Redesigning a minibinder for riboflavin biosynthesis protein RibD

The target is riboflavin biosynthesis protein RibD: MTRTVYYTATSLDGFIATPDNSLDWLLSRKTDADGPMGYDGFIAGVGALAMGATTYLWVCEHEPGWTPERPAWVFTHRDLPLLPGADLRLTAGDPAQVHADMVAAAAGRDVWIVGGGDLAGQFADRGLLDEVVVSIAPVTLGAGAPLLPRRVELAVQEVARNGELVSVRYTVERTPSPG

The starting binder is: DEEDEELEKEIQEFARFFARLKNSPATSEERVYLVVYLHRITEKIKDNPRLKQEFIDLLLQVFNSFSEKSEDEDNSLYKFYYRLVKFVKRWFKR

Every structure and binding effect described here is calculated, and none is measured.

Q: What does V36L + H39Y + F80D do to the starting binder, our first reference?

A: It is predicted to bind far worse, with no reliable placement on the target. In the reference, binder V36 rests against target P81, L82 and L83, H39 hydrogen-bonds to the target's P64 backbone, and F80 lies against target E61. Larger side chains may crowd the first two sites, while aspartate could repel E61.

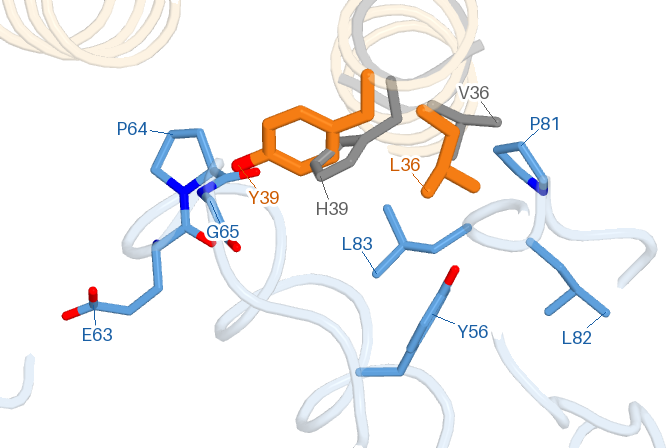
H39Y and V36L, overlaid on the earlier pose near target P64 and P81 to L83, with old side chains gray, new ones orange and target residues blue. Here and below, any dashes link polar atoms that lie close in one sampled model; the discussion ignores those that don't recur across predictions.

Q: How does E29T + V32A + R83N fare?

A: The model finds it far less likely to bind and cannot settle on a pose. Binder E29 normally forms a salt bridge with target R78, V32 covers target L57, C60 and E61, and R83 hydrogen-bonds to the E61 backbone. Each replacement is shorter and may fall out of reach.

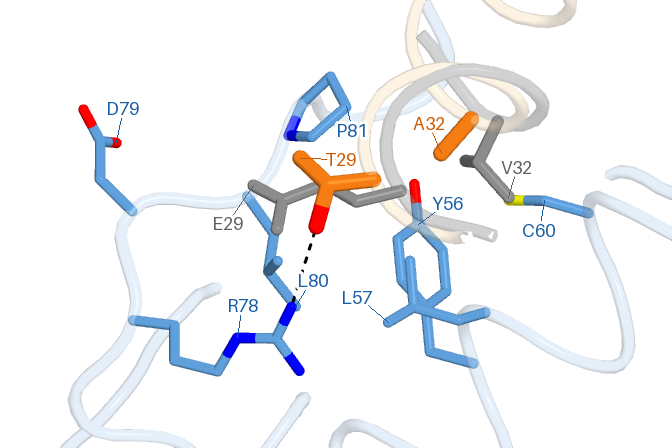
V32A and E29T beside target L57, C60, R78 and L80.

Q: What about Y33E + R83E + F87L?

A: This is a much poorer predicted binder, again without a dependable pose. The reference sets Y33 against target P81 and F87 against target P64 and G65. Both rings go, and R83E puts a negative charge where the binder meets the target's acidic E61, a plausible source of repulsion.

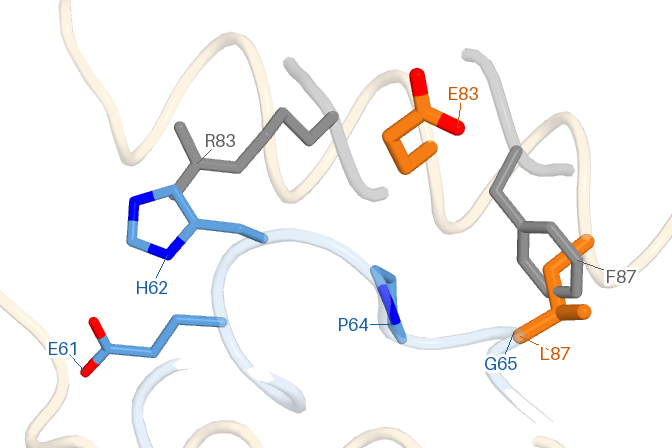
R83E and F87L with target E61, H62, P64 and G65.

Q: What happens with E2K + H39K?

A: The pair is expected to help, and it becomes the reference. Binder K39 keeps histidine's hydrogen bond to the target's P64 backbone and adds bonds to the W66 backbone and T67, although binder V35 loses touch with P64. A flexible chain ending in an amine suits a loop with exposed oxygens. K2 makes no lasting contact, so K39 is the likelier cause, though it is not tested alone.

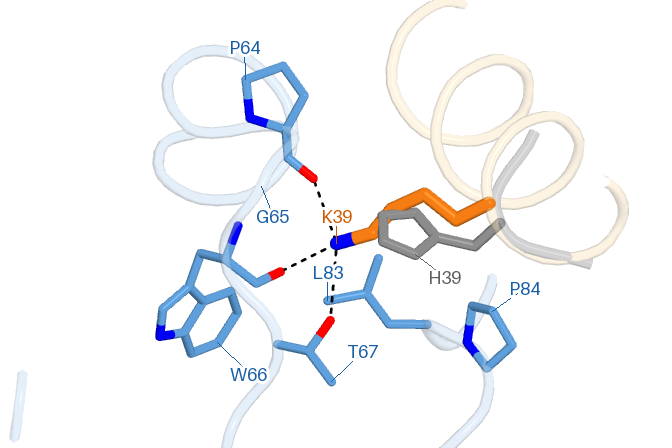
H39K at target P64, W66 and T67.

Q: Where does K39I + L84I + F87N lead?

A: It is expected to be a far weaker binder, and its position is uncertain. Isoleucine cannot make the binder's K39 side-chain hydrogen bonds. The other substitutions alter L84 and F87, which both rest on target P64, whose nonpolar ring probably suits asparagine poorly.

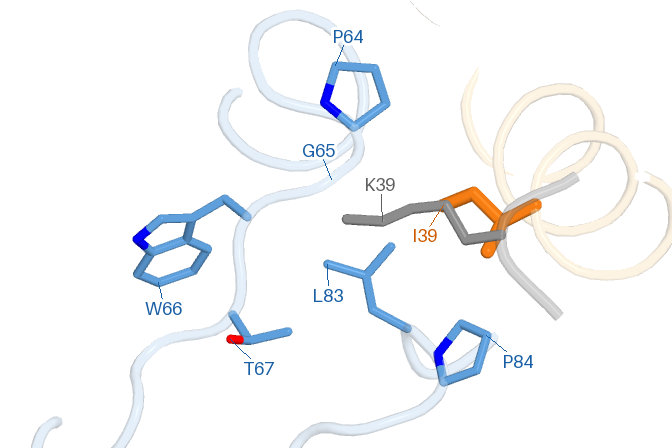
K39I next to the target loop from P64 to T67.

Q: How does V36T + R83M + F87L compare?

A: It is predicted to bind much worse, with no trustworthy pose. Threonine is valine's size but brings a hydroxyl to the greasy target patch of P81 to L83. Methionine lacks the hydrogen-bonding tip of binder R83, and leucine lacks the flat face of F87. Any of these could matter.

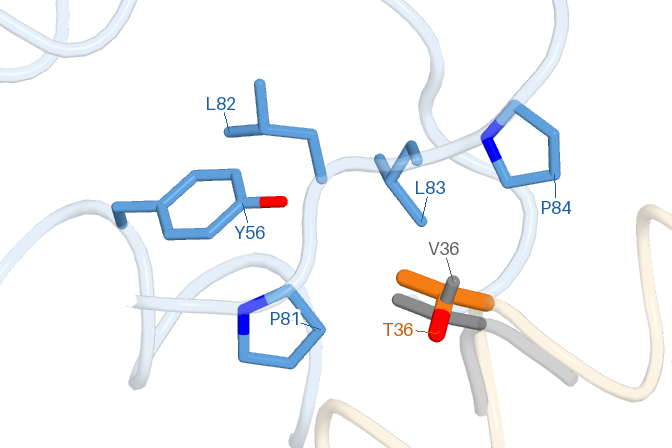
V36T facing target P81, L82 and L83.

Q: What comes of Y33E + E43L + R90K?

A: The result is a better predicted binder and the new reference. Binder L43 meets target P84, where glutamate had no steady partner, a sensible pairing of nonpolar surfaces. E33 still touches target P81, which binder E29 and V32 now reach too, while K90 stays out of contact. Y33E is evidently tolerable here, pointing to R83E or F87L for the earlier setback.

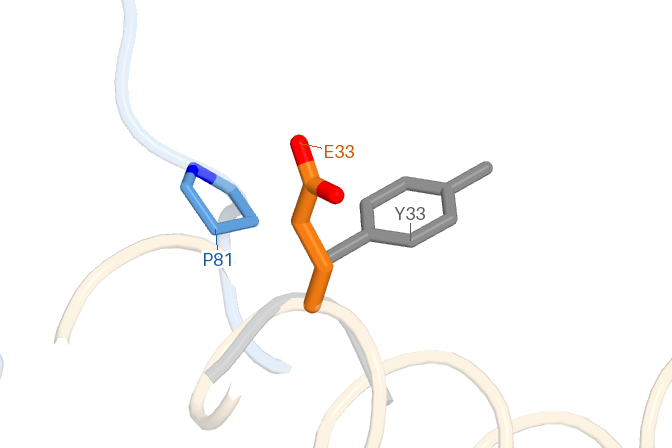
Y33E beside target P81.

Q: And S28A + E33D + L43D?

A: These are expected to hurt badly. Binder A28 cannot make serine's hydrogen bond to target E61 and only grazes E61 and L57. D43 gives up leucine's contact with target P84. Since D33 still meets target P81, the other two look more responsible.

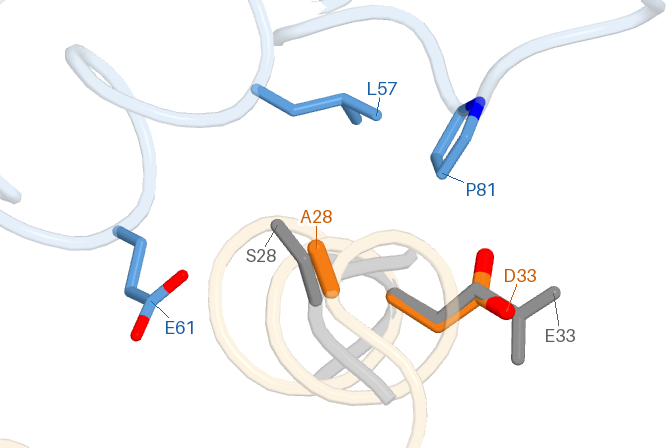
S28A and E33D with target L57, E61 and P81.

Q: What is the effect of V36I + L43N + R83Y?

A: By the model, binding becomes far less likely, and no convincing pose emerges. Binder R83 in the reference hydrogen-bonds to target H62 as well as the E61 backbone, which a stiff tyrosine may not manage. Asparagine makes the partner of target P84 polar, and isoleucine adds bulk against P81 to L83.

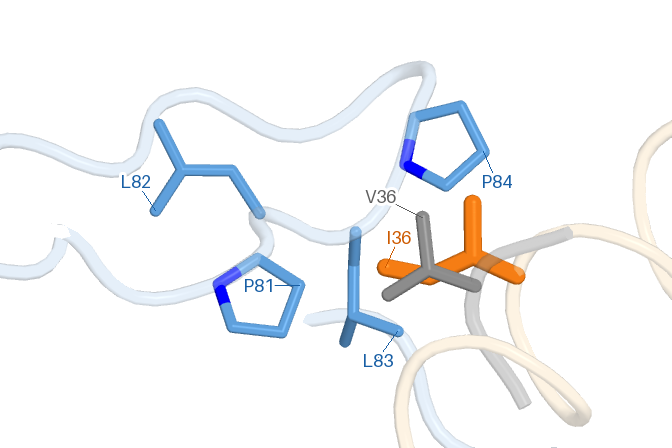
V36I against target P81 to P84.

Q: How does E29N + E33H do?

A: It is a poorer predicted binder. Neutral, shorter N29 loses the salt bridge to target R78 and merely brushes R78, L80 and P81. Binder H33 keeps the P81 contact, so the missing charge pair is the more natural explanation.

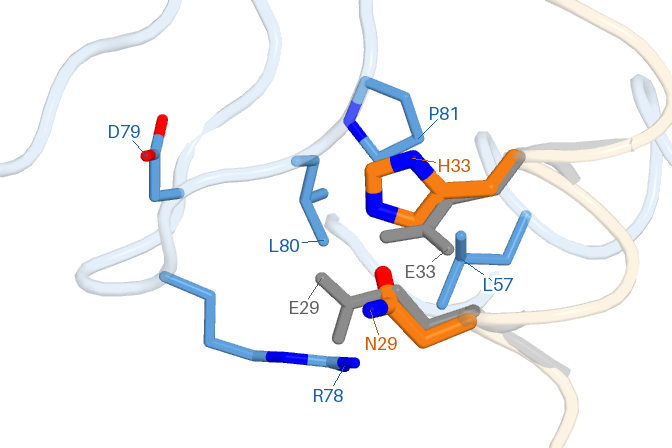
E29N and E33H near target R78, L80 and P81.

Q: What follows from L43W + F80W + R83S?

A: It is predicted to bind far worse. Binder W80 gains a hydrogen bond to the target's E61 backbone, but S83 lets go of E61, H62 and P64. W43 sits on target G85 instead of P84, and binder E29 and V32 leave target P81. The large rings apparently cannot make up for these losses.

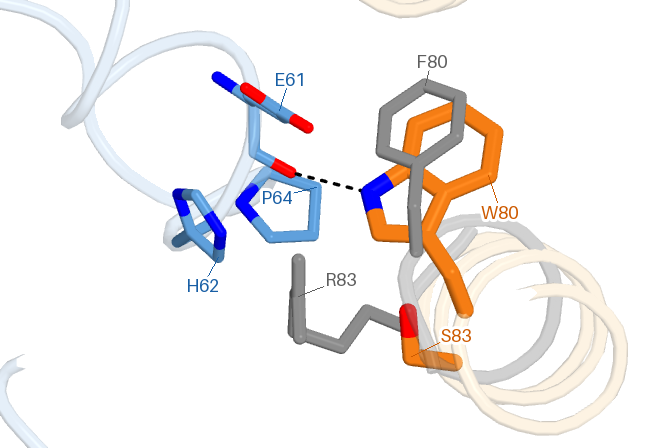
R83S and F80W around target E61, H62 and P64.

Q: What does R31Y + K39E + L84Q bring?

A: A much weaker binder is expected, and its pose is unresolved. Tyrosine cannot keep binder R31's salt bridge with target E61. Glutamate cannot donate hydrogen bonds to the target's loop as K39 does, and glutamine puts a polar group where L84 touches target P64.

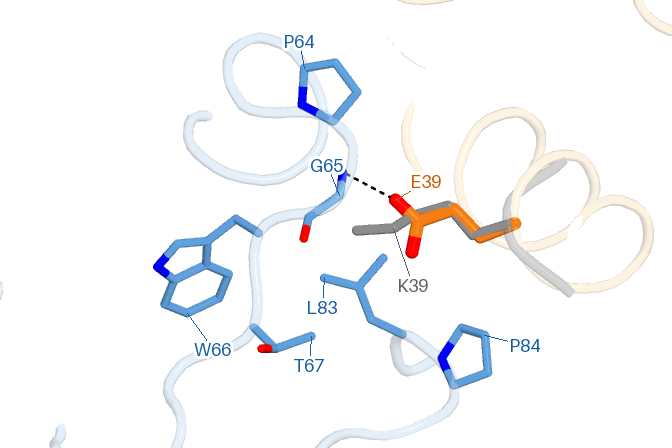
K39E by target P64, W66 and T67.

Q: How does the model judge R40Q + R83N + F87I?

A: It is far less likely to bind. Binder Q40 settles onto target P84, which arginine only skimmed, I87 still covers target P64 and G65, and V35 regains P64. However, N83 holds no steady contact, and E29 slips off target L80 and P81. Losing arginine's hydrogen bonds is a likely cost, though F87I may contribute.

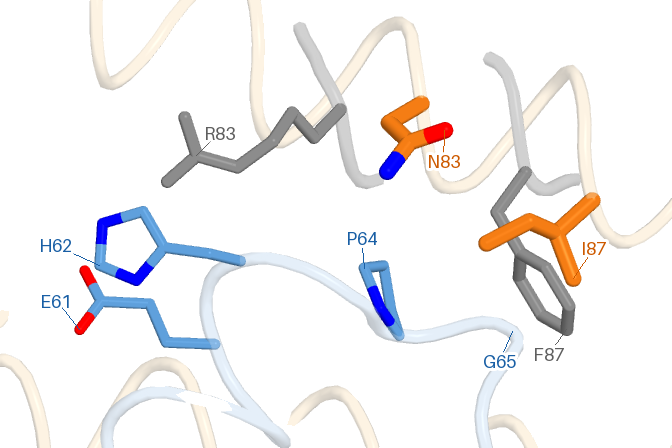
R83N and F87I with target E61, H62, P64 and G65.

Q: What about S28I + K89I?

A: Predicted binding is about the same, so the reference stays. Binder I28 exchanges a hydrogen bond to target E61 for packing against L57 and E61, perhaps an even trade. I89 has no steady target contact, and E29 moves off target L80 and P81.

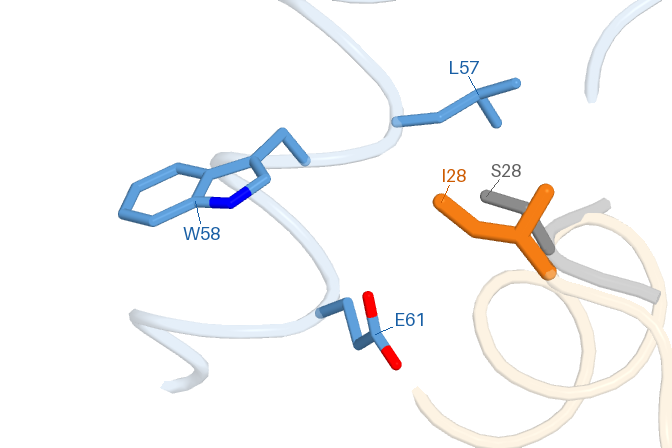
S28I near target L57, W58 and E61.

Q: Where does R31E + V32E + L43V leave the design?

A: It is a far poorer predicted binder that the model cannot place with confidence. Binder R31's attraction to target E61 probably turns into repulsion. V32E pushes another negative charge toward target L57, C60 and E61, and the shorter V43 may struggle to reach target P84.

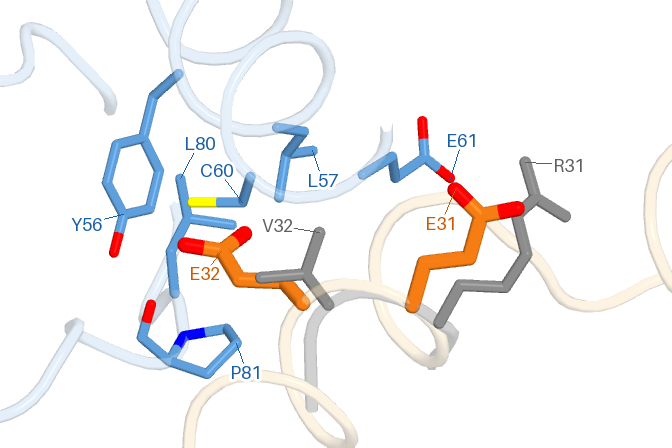
V32E and R31E, overlaid on the earlier pose, near target L57, C60 and E61.

Q: What happens with S28I + E73K + S76K?

A: This variant is predicted to bind better and takes over as the reference. Binder I28 again lies on target L57 and E61, and E29 again leaves L80 and P81. K76 forms a new salt bridge and backbone hydrogen bond with target D20, while K39 adds packing on target P64. K73 has no steady partner. Because S28I brought no gain alongside K89I, the lysines probably help, though their roles cannot be separated.

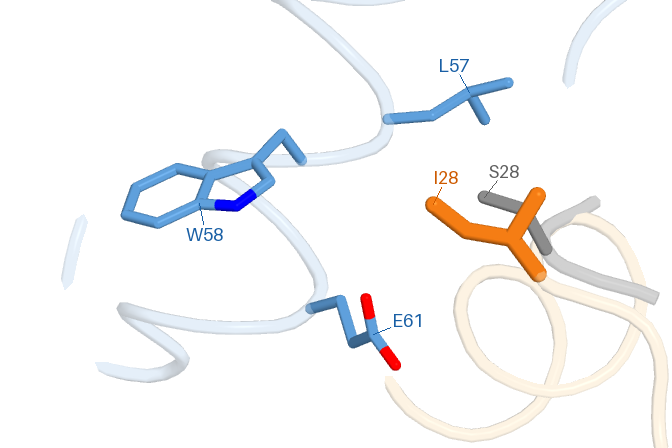
S28I with target L57, W58 and E61.

Q: How does K22T + F63W + L84V turn out?

A: It is expected to be a stronger binder, and all three substitutions are kept. Binder T22 and W63 have no steady target contact. V84 only grazes target P64, where leucine rested, while binder V35 returns to that proline. These contacts do not clearly explain the gain.

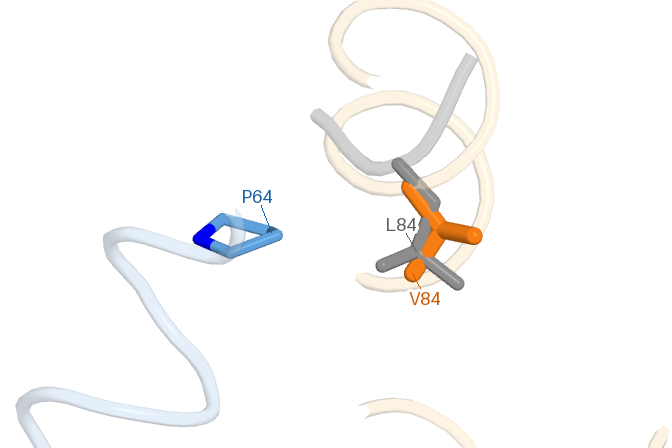
L84V beside target P64.

Q: What does V32F + F87I do?

A: The pair is expected to hurt greatly. Binder F32 keeps target L57 and C60 and adds Y56 and P81, while I87 retains P64 and G65. Yet binder V36 loses target L82 and L83, and K39 shifts its packing from target P64 to L83, even as V84 closes on P64. The bulky ring may displace the helix, although F87I could share the blame.

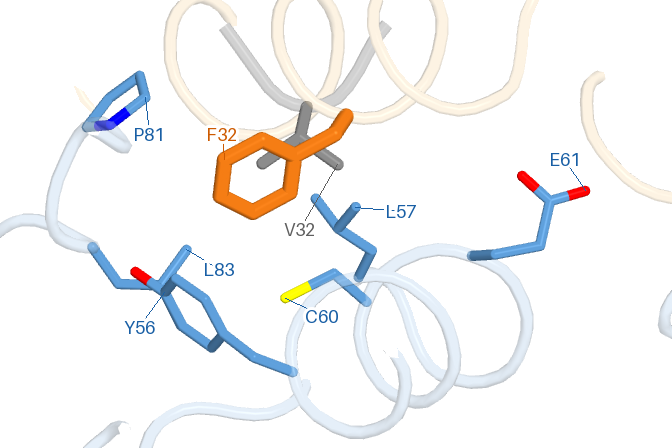
V32F among target Y56, L57, C60 and P81.

The best design is the reference reached with K22T + F63W + L84V. It is predicted to bind far better than the start, with a confidently modelled interface, although the K76 contact with target D20 is not among its steady ones.

Its sequence is: DKEDEELEKEIQEFARFFARLTNSPATIEERVELVVYLKRITLKIKDNPRLKQEFIDLLLQVWNSFSEKSEDKDNKLYKFYYRVVKFVKKWFKR

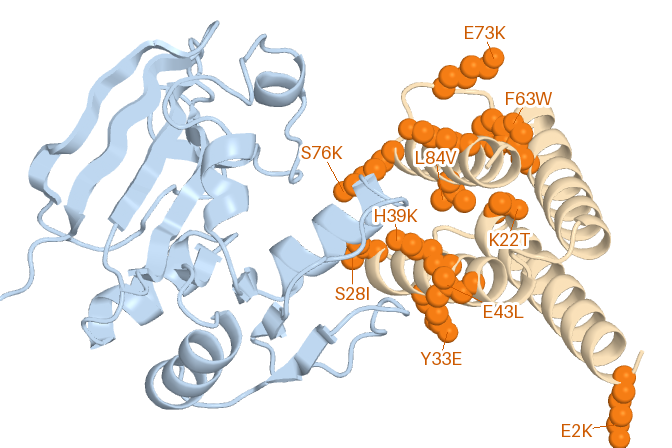
The final complex, with the target pale blue, the binder pale orange and side chains that differ from the start as orange spheres.

The predictions favor a binder whose second and fourth helices grip target L57 to T67 and R78 to P84. Modest nonpolar side chains suit the center: valine at binder 32 on target L57 and C60, at 35 on P64, and at 36 on P81 to L83. Leucine at 43 covers target P84, isoleucine or serine serves at 28, and phenylalanines at 80 and 87 lie on target E61 and P64 respectively.

Around that packing, the model prefers long charged side chains: binder E29 pairing with target R78, R31 with target E61, R83 reaching the E61 backbone, and K39 bonding to the loop from P64 to T67.

The predictions argue against acidic residues facing target E61 or that loop, small polar residues at binder 43, and changes of size or polarity at 32 and 36. Every variant replacing R83 or F87 is a far poorer predicted binder too. Since substitutions always come in groups, these preferences for individual positions remain inferences.